The starting design is a 92-residue minibinder set against a DUF2147 domain-containing protein from Acidithiobacillus.

Target sequence: MCYRLALAILVVLGAALRSQPVWARDESICGVWATSHGEAYIRIYRVDGLFDGISLPSAEASVAAARAHHQPVILSGFAASPDHPGLYRYGRIFDPRNGQHFQGRLTLESEDRLKVYGYLGFSWLGGSTHWRRVATRSCSLSADAATAGKEHVP

Starting binder: EPAAELLSAERDGDILRLRIRLFDSTPTEVRALHFPLEPGERKRVDAKIEDNVITLEFEDTGNEVYVQAPDLEPLHIEVGDDGNVKLNAEPE

The two are predicted to dock like this:
């Protein structure tokens, strides 16, 4: 009787460590990124289990400040891939210079290097660039501004 | 082999109902987001899972829907102008 209880406890502990839910466990992408030519700073953060990125007026600006200054959302709806850590799929990239929208893919190639790949329906129109991390920030906006979480996806 | 397949797509006016079967996992909860045209905006849509079948129902006012669950590879749905529904399509 006792050895069977001990065995069940060990199995349960192992299963518990394995079974933790992961809506967006890979949070390493969050922070402030400089575009390849230093044209902009993009703050990547999590909303509703997806990753968005807003242009900042300066590298140290908050998302609230960026919104108050009507800064564009550049990255929208990037989904982490649990089977491929560092890969974020099915997002949308907005180019405010020409108003175009691209489907996109993000690859965290190292702690400080992000590959940004955009494409238009067919891969022959795709292109990639690299952004460099300039700061690490929390993925959660509600931790930085308690009332910011009131702005929900309906 | 695909991780999911589209079982059906039915229309009732502007409402689209999808049924998607999962092959390798059966999460206990799901959520779905509909992507409108404006960047950074999205809407929660009705989604549920029973056994390994996900049911979605939404107004067909945009062309992309995400389906999420804990530890599930992302499911991405595109709705074409002709009413065709594509699951996890990526360009070459």
């Amino acid at each position: 009787m006792c050895y069977r209880l001990a065995l069940a406890i060990l199995v349960v502990l192992g299963a518990a460590l394995r079974s933790q839910p992961v809506w967006a466990r890979d949070e390493s992408i969050c922070g402030v990124w400089a575009t390849s030519h230093g044209e902009a700073y993009i703050r990547i953060y999590r909303v509703d289990g997806l990753f968005d990125g807003i242009s900042l007026p300066s590298a140290e600006a908050s998302v609230a400040a960026a919104r108050a200054h009507h800064q564009p959302v550049i990255l929208s709806g990037f989904a982490a891939s649990p089977d491929h850590p560092g890969l974020y799929r099915y997002g949308r990239i907005f180019d405010p210079r020409n108003g175009q929208h691209f489907q996109g893919r993000l690859t965290l190639e190292s702690e400080d290097r992000l590959k940004v790949y955009g494409y238009l329906g067919f891969s022959w129109l795709g292109g990639s660039t690299h952004w460099r991390r300039v700061a690490t920030r929390s993925c959660s906006l509600s931790a930085d501004a308690a009332t910011a979480g009131k702005e929900h996806v309906p | 082999e695909p991780a999911a397949e589209l079982l059906s797509a039915e229309r009732d006016g502007d409402i689209l109902r999808l049924r998607i079967r999962l092959f390798d996992s059966t999460p206990t909860e799901v959520r779905a987001l509909h992507f409108p045209l404006e960047p950074g905006e999205r809407k929660r849509v009705d989604a549920k899972i029973e056994d390994n079948v996900i049911t979605l129902e939404f107004e067909d006012t945009g062309n992309e829907v995400y389906v999420q669950a804990p530890d599930l590879e992302p499911l991405h749905i595109e709705v074409g102008d002709d009413g065709n529904v594509k699951l996890n399509a990526e360009p070459e």

The binder lays its strands and loops across the target's strands. Its Phe35, Tyr66 and Gln68 gather around target Leu50, while Tyr66, Pro74 and His76 meet target Tyr90. Salt bridges flank this centre, and one edge rests against target Trp23. All structures and binding effects here come from computation, not measurement.

## Candidate 1: positions 69 and 78

The binder takes isoleucine in place of Ala69, which grazes target Trp23, and arginine in place of Glu78, which hydrogen-bonds to target Gln103. It is predicted to bind more weakly. Arg78 keeps the bond, but the binder's Glu29, Arg31 and Pro70 all leave Trp23, perhaps displaced by the bulkier isoleucine.

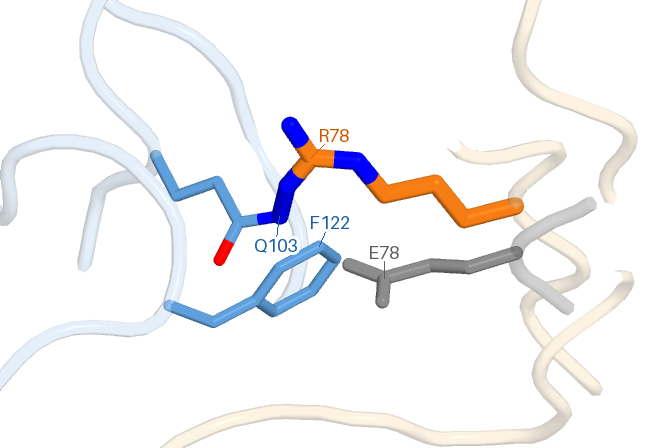
Arginine in place of Glu78 near target Gln103 and Phe122, with the old side chain gray, the new orange and the target blue. In every panel, a dashed line is a polar contact in that particular model; the text counts only contacts that most of the models share.

## Candidate 2: positions 64 and 66

Aspartate goes in place of Glu64, which pairs with target Arg92, and glutamate in place of Tyr66, which lies against target Leu50 and Tyr90. The modelled interface deteriorates sharply, leaving no reliable placement. Burying a charge between those nonpolar surfaces is a likely cost, though the shorter aspartate may contribute.

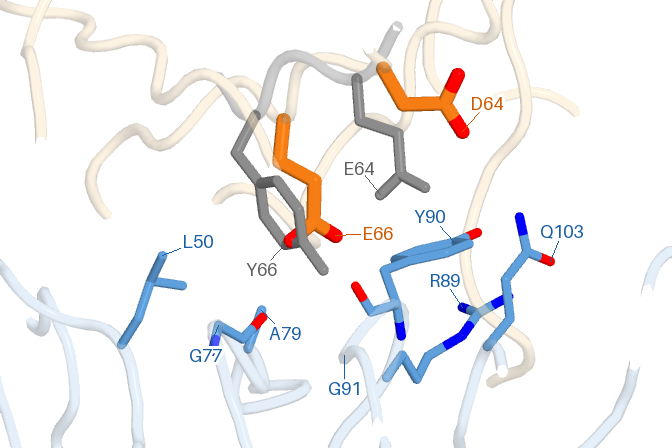
Glu66 and Asp64 overlaid on the earlier pose, with target Leu50 and Tyr90.

## Candidate 3: positions 42 and 92

This candidate has methionine in place of Arg42, the partner of target Asp52, and tyrosine in place of Glu92, which brushes target Ser123 and Trp124. Predicted binding is far weaker, and the pose becomes uncertain. Methionine cannot form the salt bridge, making it the likelier cause.

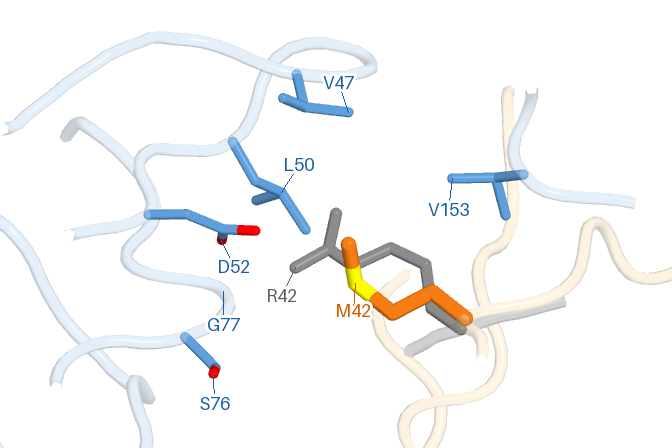
Methionine in place of Arg42, overlaid on the earlier pose near target Asp52.

## Candidate 4: positions 44 and 90

Tyrosine comes in place of Arg44, which has no steady partner, and aspartate in place of Glu90, which bridges to target Arg89 and Arg105. Predicted binding hardly changes, so the starting design remains the current lead. Asp90 loses its partners and binder Glu64 leaves target Arg92, while Tyr44 hydrogen-bonds to target Asp48. Gains may offset losses, or those bridges may matter little.

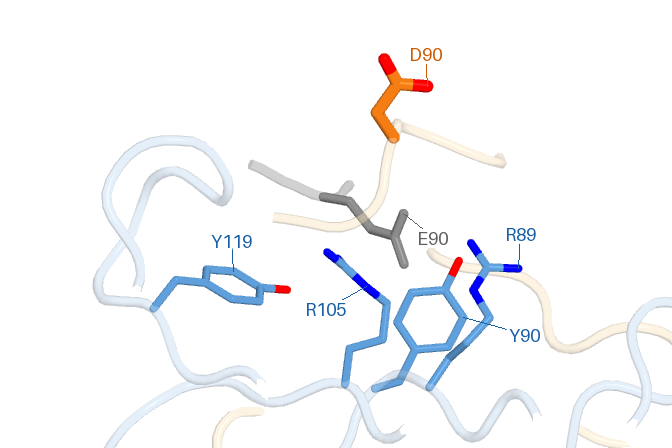
Aspartate in place of Glu90, with target Arg89, Tyr90 and Arg105.

## Candidate 5: positions 29 and 90

Here leucine stands in place of Glu29, which touches target Trp23, and tyrosine in place of Glu90, beside the target's arginines. The modelled interface deteriorates. The binder shifts, Leu29 finds no lasting partner, and Tyr90 only skims the target. Since the previous candidate tolerates losing Glu90's bridges, the shift may matter more than the charge.

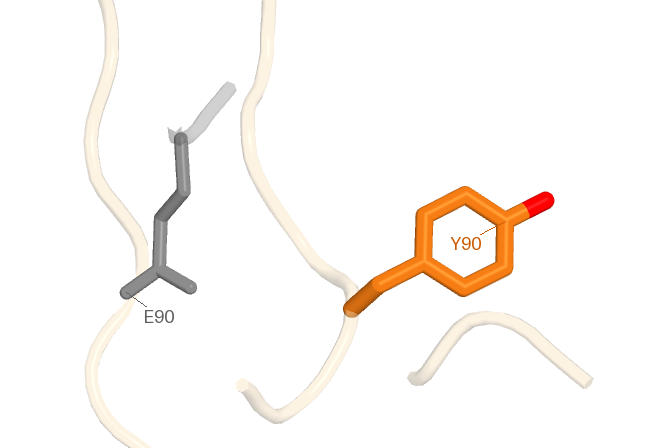
Tyrosine in place of Glu90, with the old binder overlaid on the new pose and no target residue near enough to draw.

## Candidate 6: positions 44 and 73

The substitutions are methionine in place of the unengaged Arg44 and leucine in place of Glu73, which hydrogen-bonds to target Ser81 and the Asp83 backbone and pairs with target Arg89. The binder is predicted to bind much more weakly, with no dependable pose. Leucine can make none of those polar links, a plausible part of the loss.

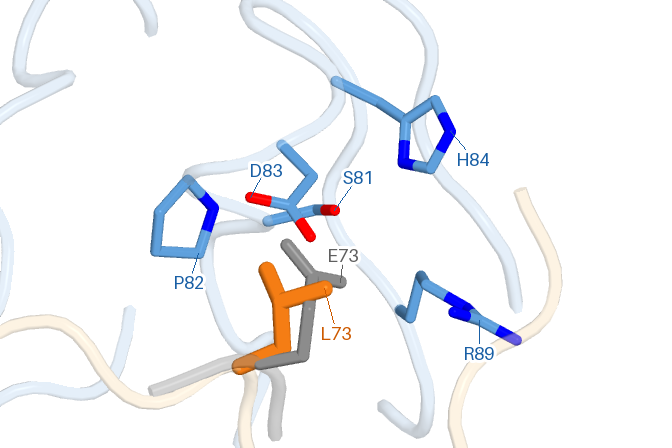
Leucine in place of Glu73, overlaid on the earlier pose by target Ser81, Asp83 and Arg89.

## Candidate 7: positions 42 and 68

Methionine in place of Arg42, the partner of target Asp52, now accompanies glutamate in place of Gln68, which touches target Trp23 and Leu50 and bonds to the Gly49 backbone. The modelled interface deteriorates severely, and no clear pose emerges. Met42 again falls under suspicion, but glutamate also lacks the amide hydrogen that Gln68 probably donates.

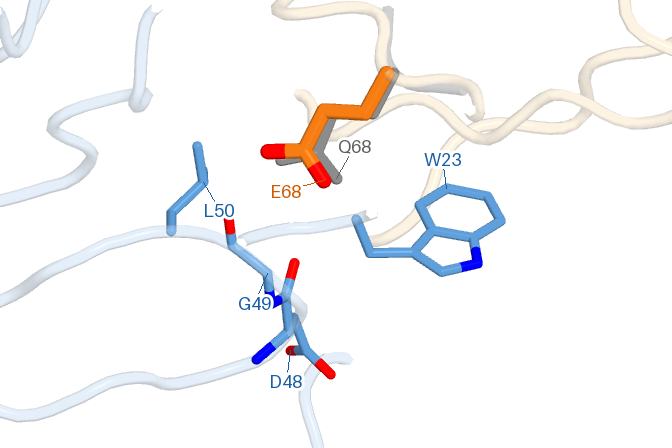
Glutamate in place of Gln68, overlaid on the earlier pose near target Gly49 and Leu50.

## Candidate 8: positions 31 and 35

Glutamine goes in place of Arg31, which contacts target Trp23 and the Asp48 backbone, and methionine in place of Phe35, which covers target Leu50, Ser76 and Gly77. This pair is predicted to bind more tightly and becomes the current lead. Gln31 has no steady contact, Met35 keeps only Leu50, and binder Gln68 settles against target Gly49. Flexible methionine may seat better, but the mostly lost contacts do not explain the gain.

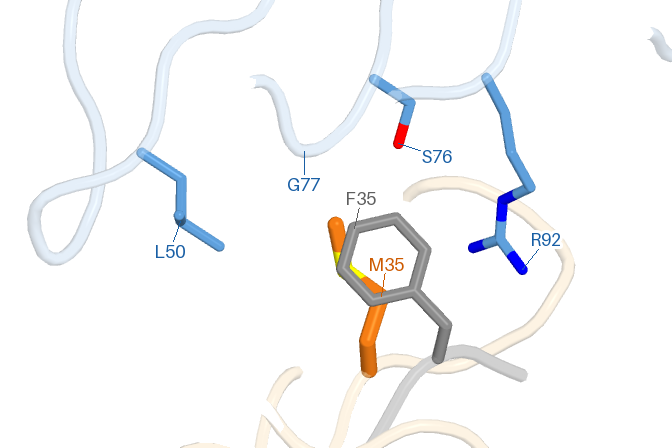
Methionine in place of Phe35, with target Leu50, Ser76 and Gly77.

## Candidate 9: positions 36 and 92

The binder receives asparagine in place of Pro36, whose backbone bonds to target Arg92, and aspartate in place of Glu92, which grazes target Tyr119. The modelled interface is about as good as before, and neither is kept. Asn36 only brushes Arg92, and Asp92 target Arg105, suggesting that these loop positions contribute little.

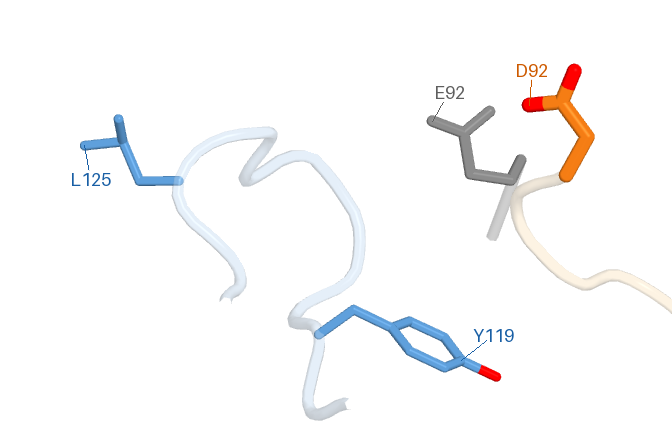
Aspartate in place of Glu92, with target Tyr119 and Leu125.

## Candidate 10: positions 66 and 71

Histidine comes in place of Tyr66, which spans target Leu50, Gly77, Ala79 and Tyr90, and glycine in place of Asp71, which skims target Pro82. The modelled interface improves, giving a new current lead. His66 retains Leu50, Tyr90 and the bond to Tyr90's backbone, and binder Arg42 gains a bond to target Ser76. A smaller ring evidently suffices, although glycine may supply the benefit by relaxing its loop.

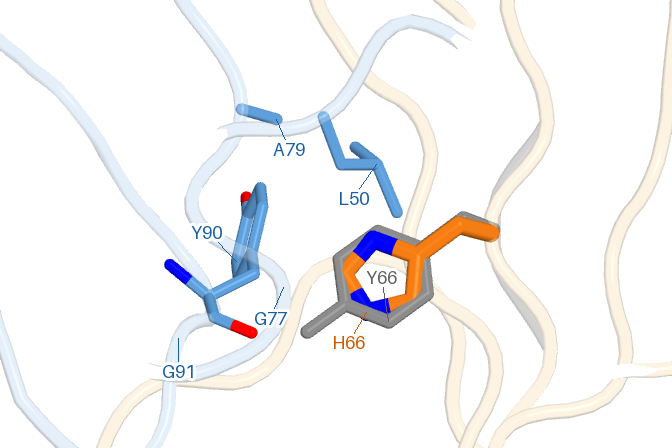
Histidine in place of Tyr66, with target Leu50 and Tyr90.

## Candidate 11: positions 73 and 76

This one carries asparagine in place of Glu73, which grips target Ser81 and Asp83, and methionine in place of His76, which rests against target Tyr90. Weaker binding is predicted. Met76 keeps its contact, whereas Asn73 bonds to Asp83 but loses Ser81. Glutamate's longer reach may outweigh its repulsion from Asp83.

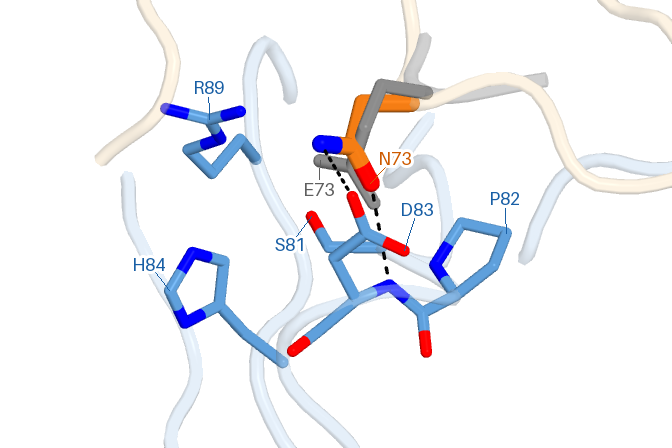
Asparagine in place of Glu73, with target Ser81 and Asp83.

## Candidate 12: positions 64 and 73

Tryptophan in place of Glu64, the partner of target Arg92, joins leucine in place of Glu73, at the target's Ser81 loop. The modelled interface deteriorates. Trp64 leans against Arg92, but Leu73 merely grazes the loop and binder Gln68 slips off target Leu50. Lost hydrogen bonding at position 73 again seems relevant.

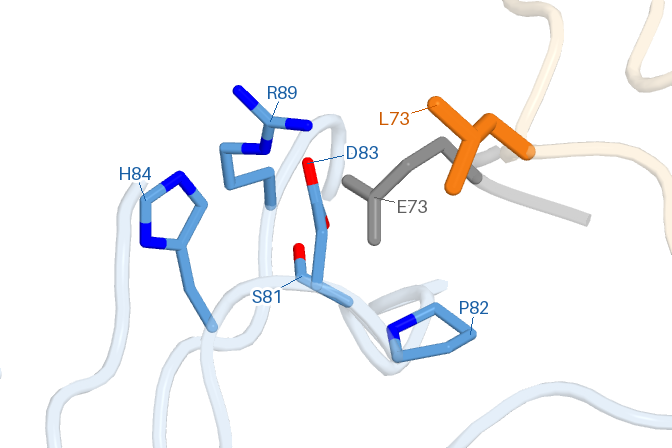
Leucine in place of Glu73, with target Ser81, Pro82 and Asp83.

## Candidate 13: positions 70 and 73

Glutamine goes in place of Pro70, which touches target Trp23, and arginine in place of Glu73, which bonds to target Ser81 and Asp83. The result is predicted to bind more weakly. Gln70 loses Trp23, and Arg73 touches Asp83 without forming a salt bridge. An opposite charge apparently cannot replace well-placed hydrogen bonds, though losing proline may also count.

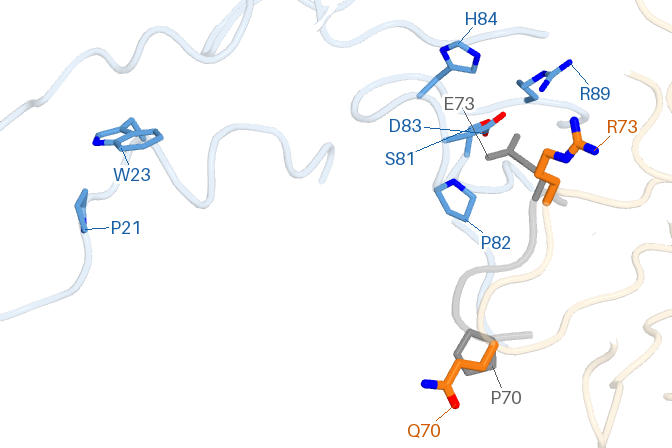
Arg73 and Gln70, with target Trp23, Ser81 and Asp83.

## Candidate 14: positions 34 and 37

The binder takes glutamine in place of His34, which has no steady target contact, and proline in place of Leu37, which lies against target Arg92. Tighter binding is predicted, and this becomes the current lead. Neither new residue holds the target, but binder Arg42 gains a bond to target Val47's backbone. Proline may stiffen the loop that presents Arg42.

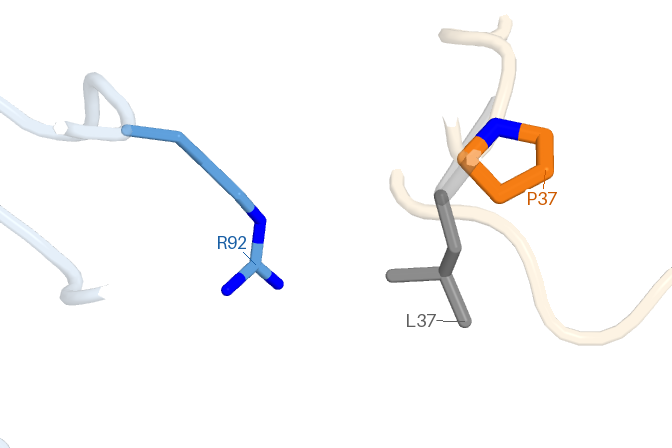
Proline in place of Leu37, near target Arg92.

## Candidate 15: positions 63 and 74

Glutamate stands in place of the unengaged Asn63, and threonine in place of Pro74, which nestles among target Ala79, Ala80, Ser81 and Tyr90. The modelled interface deteriorates greatly. Glu63 stays unengaged, Thr74 keeps only Ala79 and Tyr90, and binder His66 leaves target Leu50. Proline's ring probably both fills this spot and braces its loop.

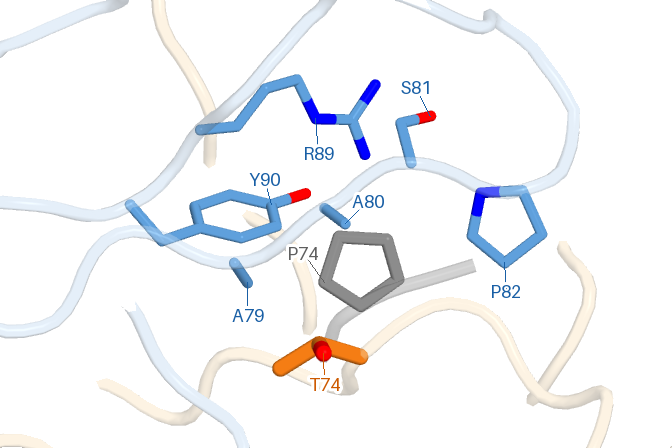
Threonine in place of Pro74, with target Ala79, Ala80, Ser81 and Tyr90.

## Candidate 16: positions 76 and 89

Tyrosine comes in place of His76, beside target Tyr90, and glutamate in place of Ala89, which has no steady partner. Predicted binding is essentially unchanged, so the current lead stays. Tyr76 keeps Tyr90 and bonds to target Gln103, while Glu89 grazes Tyr90. Binder Met35 leaves target Leu50, possibly cancelling any gain.

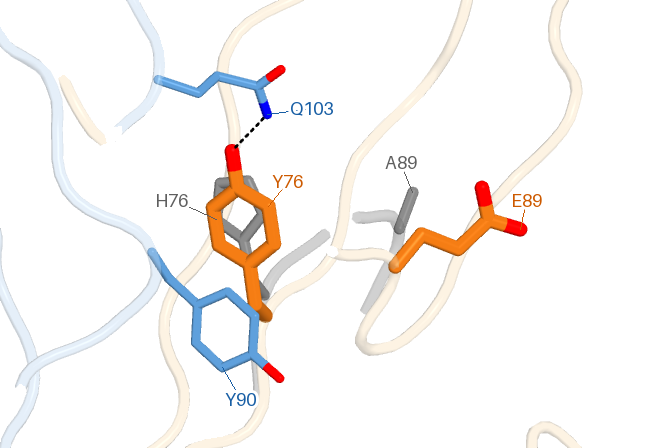
Tyr76 and Glu89, with target Tyr90 and Gln103.

## The final design

Candidate 14 is the best overall, carrying Gln31, Gln34, Met35, Pro37, His66 and Gly71. It is predicted to bind far more tightly than the start, with a confidently modelled interface.

Final binder: EPAAELLSAERDGDILRLRIRLFDSTPTEVQALQMPPEPGERKRVDAKIEDNVITLEFEDTGNEVHVQAPGLEPLHIEVGDDGNVKLNAEPE

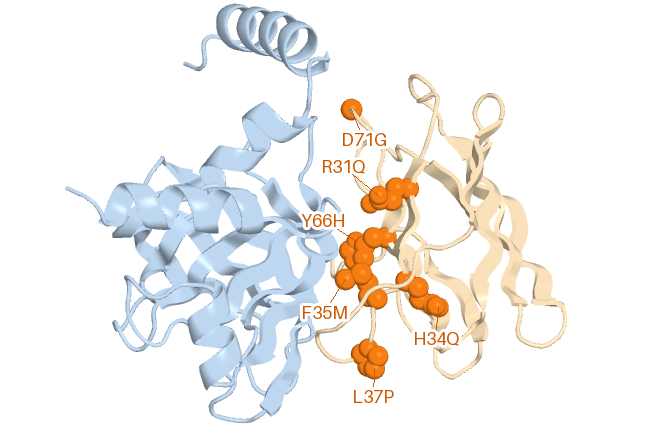
The final complex, target pale blue and binder pale orange, with the changed side chains as orange spheres.

## What this target wants

Because substitutions come in pairs, individual roles are inferred. The predictions favor covering target Leu50 and Tyr90 with uncharged side chains: methionine at binder position 35, a ring such as histidine at 66, glutamine at 68 and proline at 74. Position 76 accepts histidine or tyrosine.

Around this centre, they favor arginine at binder position 42, reaching target Asp52, Ser76 and the Val47 backbone, and glutamate at 73, hydrogen-bonding to the target's Ser81 loop. Every candidate that replaces either fares worse. The salt bridges from binder Glu64 and Glu90 look more negotiable, and proline at 37 and glycine at 71 may help through loop shape.

The predictions argue against putting negative charge near target Leu50, trading the polar anchors for hydrophobic side chains, or giving up binder Pro74.